# Swapping residues in an antibody against a Variovorax HicB family protein

The target is a HicB family protein from Variovorax, its residues written without a prefix: MRHSQKHRGKTIVVHARHREHRHGYAWTYSVEELPAIAGCGITGDDPGAREIALRQAMCAARRAIDQLDEARIPPGGGTPGLAMG

The starting antibody Fv, with heavy (H:) and light (L:) chains each numbered sequentially: VH: EVQLQESGPSLVKPSQTLSLTCSVTGDLAEIVAVSWIRKFPGNKLEYMGYISFDGSTRYHPSLKSRISITRDTSKNQHYLQLSSVTTEDTATYYCANPLFEYWGEGTLVTVSA VL: DIVLTQSPATLSVTPGDSVSLSCRASQSVNRFLHWYQQKSHESPRLLIKYASTLESGIPSRFSGSGSGTDFTLSINSVETEDFGMYFCQQLYSYPVTFGGGTKLEIK

Structure prediction before any mutation:
Amino acid sequence: MRHSQKHRGKTIVVHARHREHRHGYAWTYSVEELPAIAGCGITGDDPGAREIALRQAMCAARRAIDQLDEARIPPGGGTPGLAMG
Amino acid sequence: EVQLQESGPSLVKPSQTLSLTCSVTGDLAEIVAVSWIRKFPGNKLEYMGYISFDGSTRYHPSLKSRISITRDTSKNQHYLQLSSVTTEDTATYYCANPLFEYWGEGTLVTVSA
Amino acid sequence: DIVLTQSPATLSVTPGDSVSLSCRASQSVNRFLHWYQQKSHESPRLLIKYASTLESGIPSRFSGSGSGTDFTLSINSVETEDFGMYFCQQLYSYPVTFGGGTKLEIK
């Protein structure tokens, strides 16, 4: 299911999908205007886990966009291990 | 931790449709979007387009009239179709994730009468 | 389309030499410039992302610098395994584009 939000003139798109044969949800984000900004992550199986995954993806994307002006160094360390799903 | 593999015919006749499959395996294969890239003789790389997790696509403008990228999420497979091929479409075709961290092995497609 | 121009086209060196490869963009790509190595009959291998961030598993003799339009890949003390093609790539805007490559070869 597609979820999107405008942030600082950029269009964030997020997705979450229940993990086949595993606990929790996998999530991803991308930015329509910026091919270089993408990420993914995992959340647990708690009640509301899908909603939590979508909020985590959106927060990560907003943070990545915010960091474009503050640092010349990309947000590579420790965040998305697998770029945009 | 993600693996990609291209497959399909290595020889296609002019005017036919080139059809390739990218199979994705690994821990997060179910959420991986796929880009298609080709390398021409002479080592020129060209981004062709991608399909996102929700099925939306983005195509290189020069290919938009001939290209179709689709997917089957139940199989973690992604498909490239390029119609009306000519010898200029002879290239090695790759699939990769959107940040190009993981690439398939590539498959050479020759367009020849 | 943003054009990336790599120079030199070919660079002949002896193992142990230090080298720099240039990539110039036709307009600013901020720091969204990645570097790849590709050896014969292999897929591209990501070396440097975002102009200067070394990809996990890549030897520290590789480094990247630059922003905007001018970028450099540096290899300190070239080893025999480093010979091959090197490509830059911009991910600043669609369509994503690649440079024409620099061939690093043994002298």

All structures and changes in binding described here are computed predictions, not measurements.

## Round 1: L:F32M and L:S93D

L:F32M with L:S93D is predicted to diminish binding sharply. In CDR-L1, L:F32 rests against A36 and helical L68, while L:S93 in CDR-L3 only grazes E33 and P35. The variant cannot be placed reliably, so losing the ring and putting an acid near E33 are both only suspects.

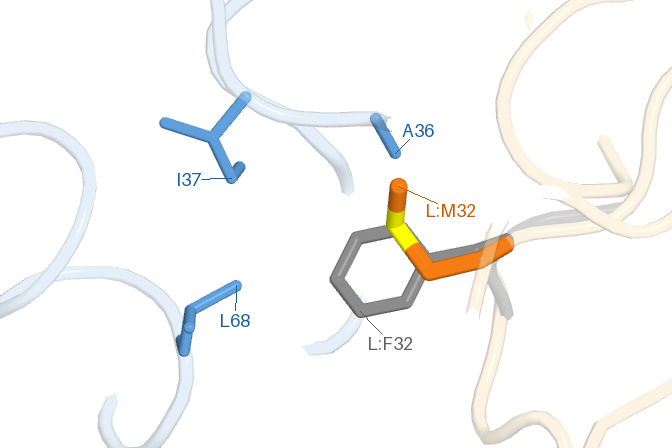
L:F32M overlaid on the earlier complex near A36, I37 and L68, with the old side chain gray, the new one orange and target residues blue. In every panel, a dashed line is a polar contact in that particular model; the discussion ignores those that don't recur across predictions.

## Round 2: H:F53V and L:K49Y

Computed binding goes down with H:F53V and L:K49Y. In CDR-H2, phenylalanine spans strand residues H15 and R17, whereas valine reaches only H15. The antibody shifts, and H:L28 loses I42. Framework position L:49 makes no lasting contact either way.

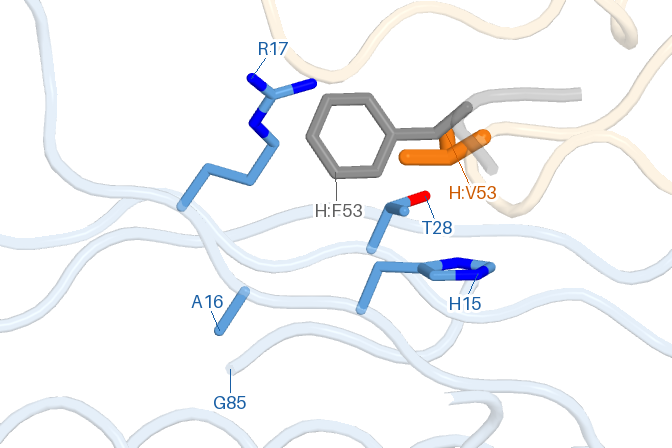
H:F53V beside H15, R17 and T28.

## Round 3: H:N97I and L:R31Y

H:N97I plus L:R31Y is predicted to diminish binding. The CDR-H3 swap gives up faint contacts with L82 and A83, and the CDR-L1 swap trades I73 for A71. As the antibody moves, L:Y92 picks up L34, but L:L91 loses its nonpolar contact with P35, which may matter more.

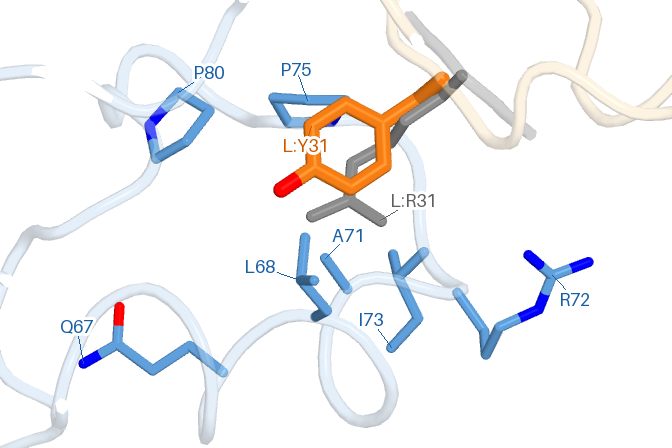
L:R31Y near A71, R72 and I73.

## Round 4: H:I31V and L:Y92F

With H:I31V and L:Y92F, computed binding goes up. The smaller valine in CDR-H1 keeps A26 and T28 and adds W27, perhaps by sitting closer to that strand. L:92 skims E33, L34 and P35 with or without its hydroxyl. The complex resettles, bringing H:L28 onto C40 and L:F32 onto L34. Neither swap is tested alone, and both enter the incumbent, the best design so far.

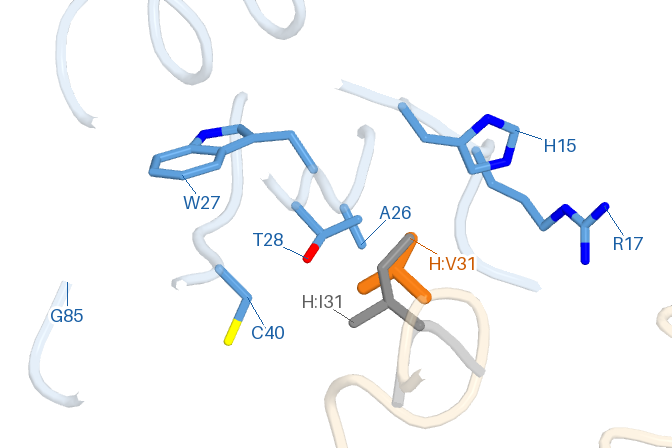
H:I31V beside A26, W27 and T28.

## Round 5: H:L28N and L:L91F

Computed binding drops steeply with H:L28N and L:L91F, and no trustworthy complex emerges. In the incumbent, H:L28 covers C40 and I42, a greasy patch probably ill suited to asparagine. L:L91 nestles against P35 and A36, hydrogen bonding to A36 backbone to backbone, and a ring might crowd that fit.

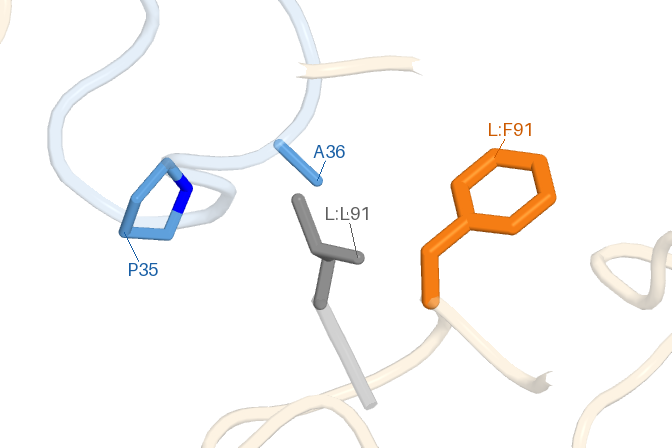
L:L91F next to P35 and A36.

## Round 6: H:R58Y and L:Y50V

The pairing of H:R58Y and L:Y50V is predicted to diminish binding. Both remove a hydrogen bond to the target's backbone: H:R58 to E32, and L:Y50, in CDR-L2, to A36. The new tyrosine finds no steady partner, and the valine exchanges A36 and L82 for T79. L:F32 also leaves L34 as the antibody shifts.

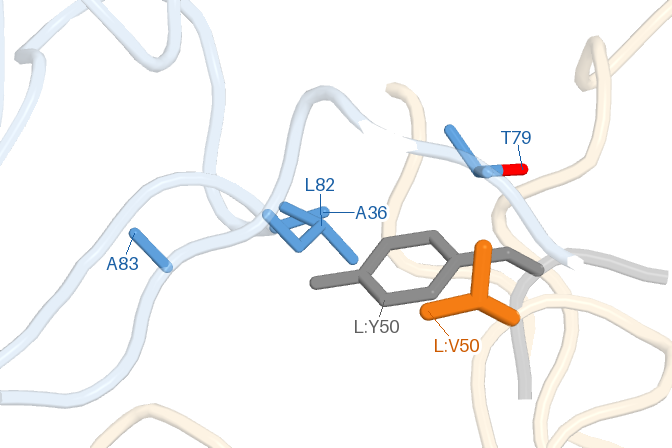
L:Y50V with A36, T79 and L82.

## Round 7: H:G26Y and L:L91A

For H:G26Y with L:L91A, computed binding goes far down. The model gives no dependable arrangement. Alanine would leave less side chain against P35 and A36. H:G26 has no stable target contact, but replacing glycine could still distort CDR-H1.

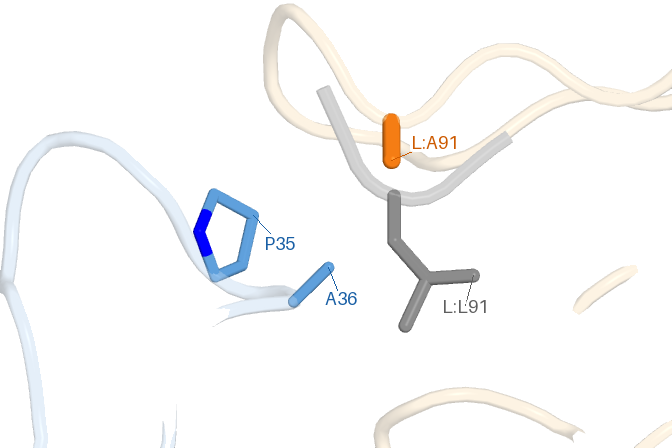
L:L91A next to P35 and A36.

## Round 8: H:E30G and H:V31F

Together, H:E30G and H:V31F are predicted to diminish binding greatly. Glycine replaces glutamate's contact along R17 with a backbone hydrogen bond. Phenylalanine keeps A26 but leaves W27 and T28 for R17 and R19, suggesting it is too big for valine's niche. L:R31 gains I73, but the C40 and L34 contacts from round 4 vanish.

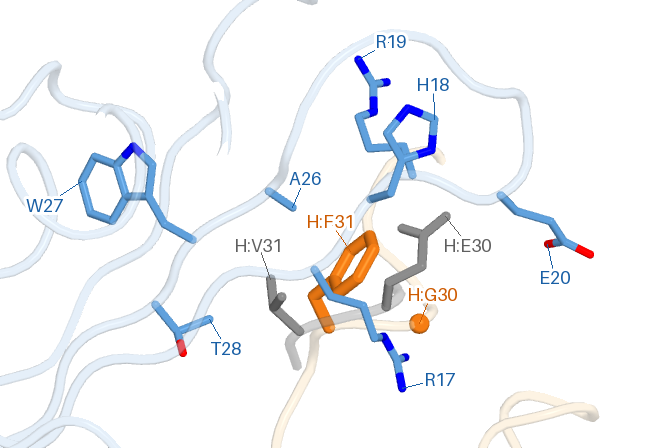
H:E30G and H:V31F among R17, R19, A26, W27 and T28.

## Round 9: H:E30Y and L:Y50R

Computed binding goes down with H:E30Y and L:Y50R. The new tyrosine extends from R17 to R19 and E20, and H:T73 gains a backbone hydrogen bond to R17. However, L:R50 loses A36, hydrogen bond included, and merely brushes L82. Removing an acid and adding a base may also be unhelpful against this arginine-rich target.

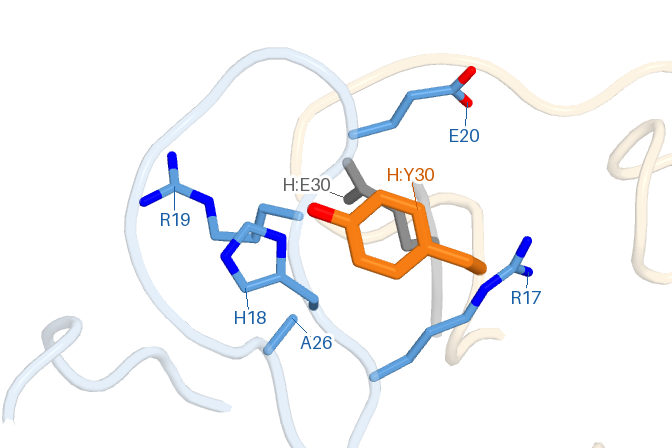
H:E30Y beside R17, R19 and E20.

## Round 10: L:L91V and L:Y94E

A large fall in computed binding follows L:L91V and L:Y94E. Both original CDR-L3 residues lean on P35, and the variant has no credible placement. Valine may be too short, or glutamate may be repelled by nearby E32. Every L:L91 replacement so far has ended this way, though always with a companion swap.

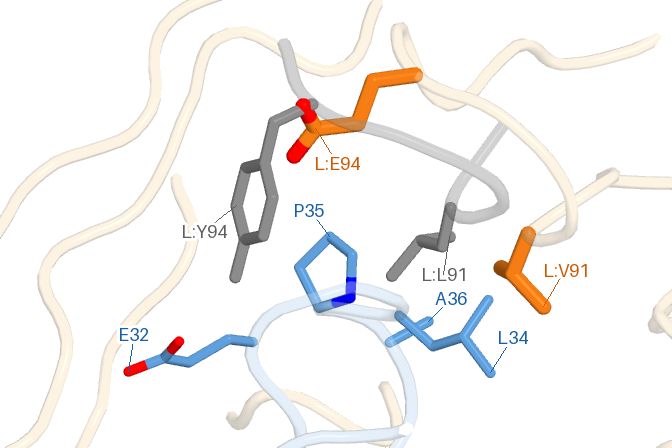
L:L91V and L:Y94E around E32, P35 and A36.

## Round 11: H:E30W and H:F53D

H:E30W and H:F53D send computed binding far down. Locally they look attractive: tryptophan lies against R17, R19 and A26 with a backbone hydrogen bond to R17, and aspartate keeps H15 while forming a salt bridge with R17. But the antibody moves, H:L28 loses C40 and I42, and L:F32 trades L34 for I37. Exposed polar gains probably cannot repay that lost hydrophobic contact.

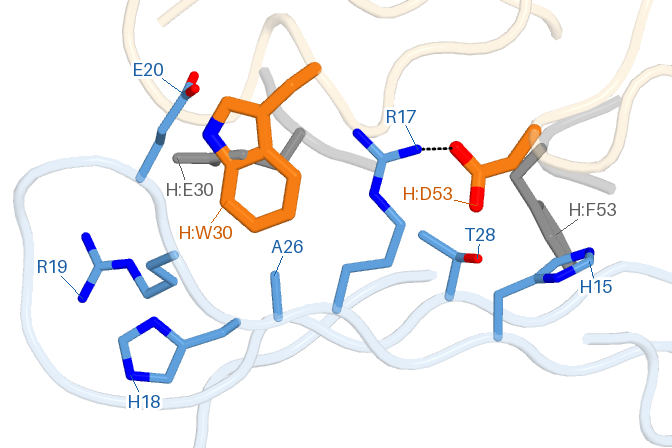
H:E30W and H:F53D near H15, R17, R19 and A26.

## Round 12: H:L28F and H:F53P

H:L28F with H:F53P is predicted to boost binding. The larger ring at H:28 covers G41 as well as C40 and I42, plausibly because glycine leaves room for a flat side chain. Proline keeps H15 and may stiffen CDR-H2. Elsewhere, H:G26 gains a backbone hydrogen bond to R22, and H:V31 reaches R17. The swaps share the credit and join the incumbent.

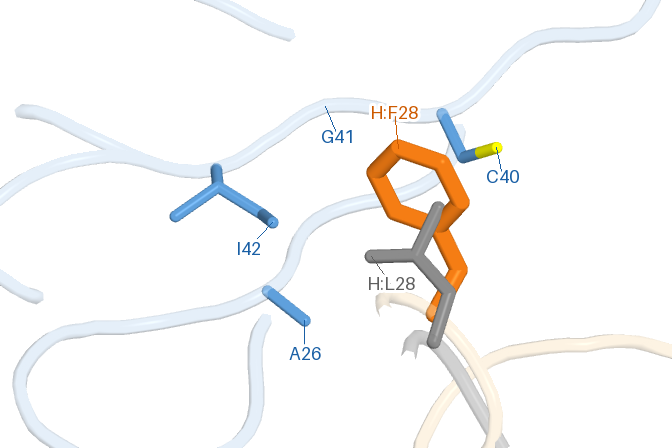
H:L28F against C40, G41 and I42.

## Round 13: H:E30D and H:S52F

Computed binding goes down heavily with H:E30D and H:S52F. In this incumbent, H:E30 touches R19, hydrogen bonds to the E20 backbone and forms a salt bridge with R22. The shorter aspartate pairs with R19 instead and makes a backbone hydrogen bond to R17. H:F52 reaches S30, where serine had no steady contact, but the antibody shifts and L:Y50 stops resting on A36.

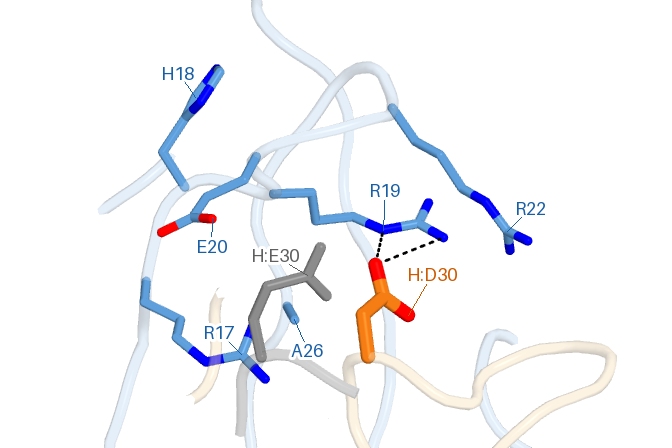
H:E30D among R17, R19, E20 and R22.

## Round 14: H:R58K and L:Y94R

H:R58K and L:Y94R leave computed binding about level. Lysine drops what is now only a faint contact with E32. L:R94 retains P35 and hydrogen bonds to the backbones of V31 and E32, while H:V31 gains A16. These additions bring no clear benefit, so the incumbent stays.

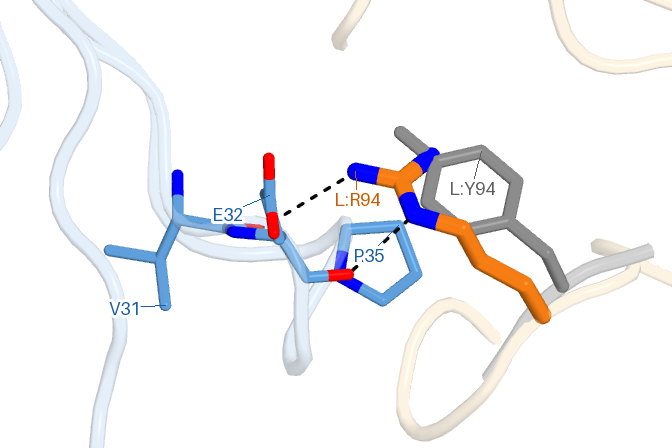
L:Y94R with V31, E32 and P35.

## Round 15: H:D54E and H:L99F

H:D54E plus H:L99F is predicted to diminish binding substantially. Glutamate keeps H15, adding a hydrogen bond to it and a salt bridge with R2. In CDR-H3, however, phenylalanine holds only A38, where leucine also held A36. L:Y50 no longer lies against A36 and L:F32 loses L34, suggesting that the ring disturbs the fit around this loop.

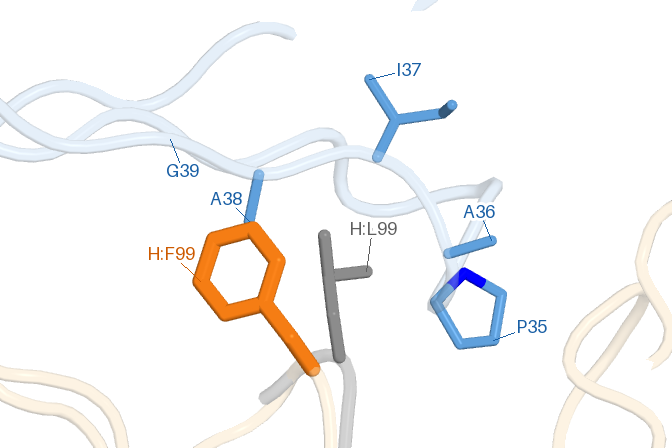
H:L99F near A36, I37 and A38.

## Round 16: H:S52F and H:P98K

Computed binding goes up with H:S52F and H:P98K. Where serine had no steady contact, the ring now spreads across neighbouring strands, over V13, V14, H15, T28, Y29 and S30. Proline only grazed P35 and A38, whereas lysine hydrogen bonds to the P35 backbone and lies along A38. H:P53 gains T28, although H:D27 loses its R19 salt bridge, H:V31 loses R17 and H:D54 loses H15.

Both swaps are kept. The contrast with round 13 suggests that H:F52 needs the longer acid at H:30, the new lysine, or both.

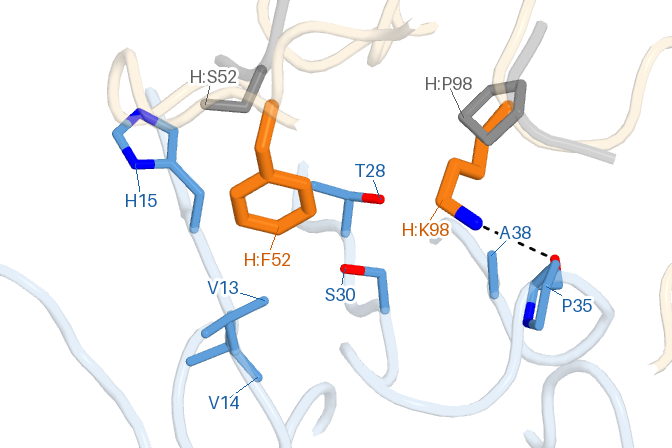
H:S52F and H:P98K with V13, H15, T28, S30, P35 and A38.

## What this target wants from a binder

The best design carries H:L28F, H:I31V, H:S52F, H:F53P, H:P98K and L:Y92F. It has a confidently modelled interface and is predicted to bind far better than the start: VH: EVQLQESGPSLVKPSQTLSLTCSVTGDFAEVVAVSWIRKFPGNKLEYMGYIFPDGSTRYHPSLKSRISITRDTSKNQHYLQLSSVTTEDTATYYCANKLFEYWGEGTLVTVSA VL: DIVLTQSPATLSVTPGDSVSLSCRASQSVNRFLHWYQQKSHESPRLLIKYASTLESGIPSRFSGSGSGTDFTLSINSVETEDFGMYFCQQLFSYPVTFGGGTKLEIK

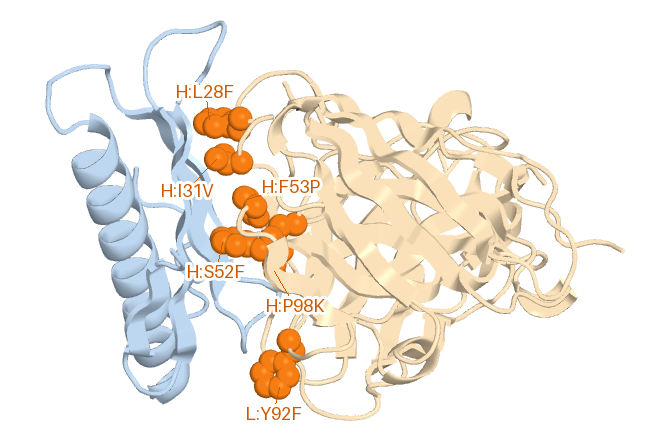
The final complex, with the target pale blue, the antibody pale orange and side chains that differ from the start as orange spheres.

Because every swap comes paired, preferences at single positions are inferences. On the strands, the predictions favor close nonpolar cover: a ring at H:28 over C40 to I42, a small valine at H:31 against A26 to T28, and phenylalanine at H:52 beside a compact proline at H:53. At the basic edge, they favor glutamate at H:30 for R22 and aspartate at H:54 for R2.

Around P35 and A36, they favor keeping leucines at L:91 and H:99 and aromatics at L:32 and L:50, with hydrogen bonds to the target's backbone from L:L91, L:Y50 and H:K98. H:58 and L:94 appear to tolerate the paired lysine and arginine.

The predictions argue against resizing L:91, adding bulk at H:31 or H:99, making H:28 polar, putting acids in CDR-L3, and gaining salt bridges at the expense of hydrophobic contacts.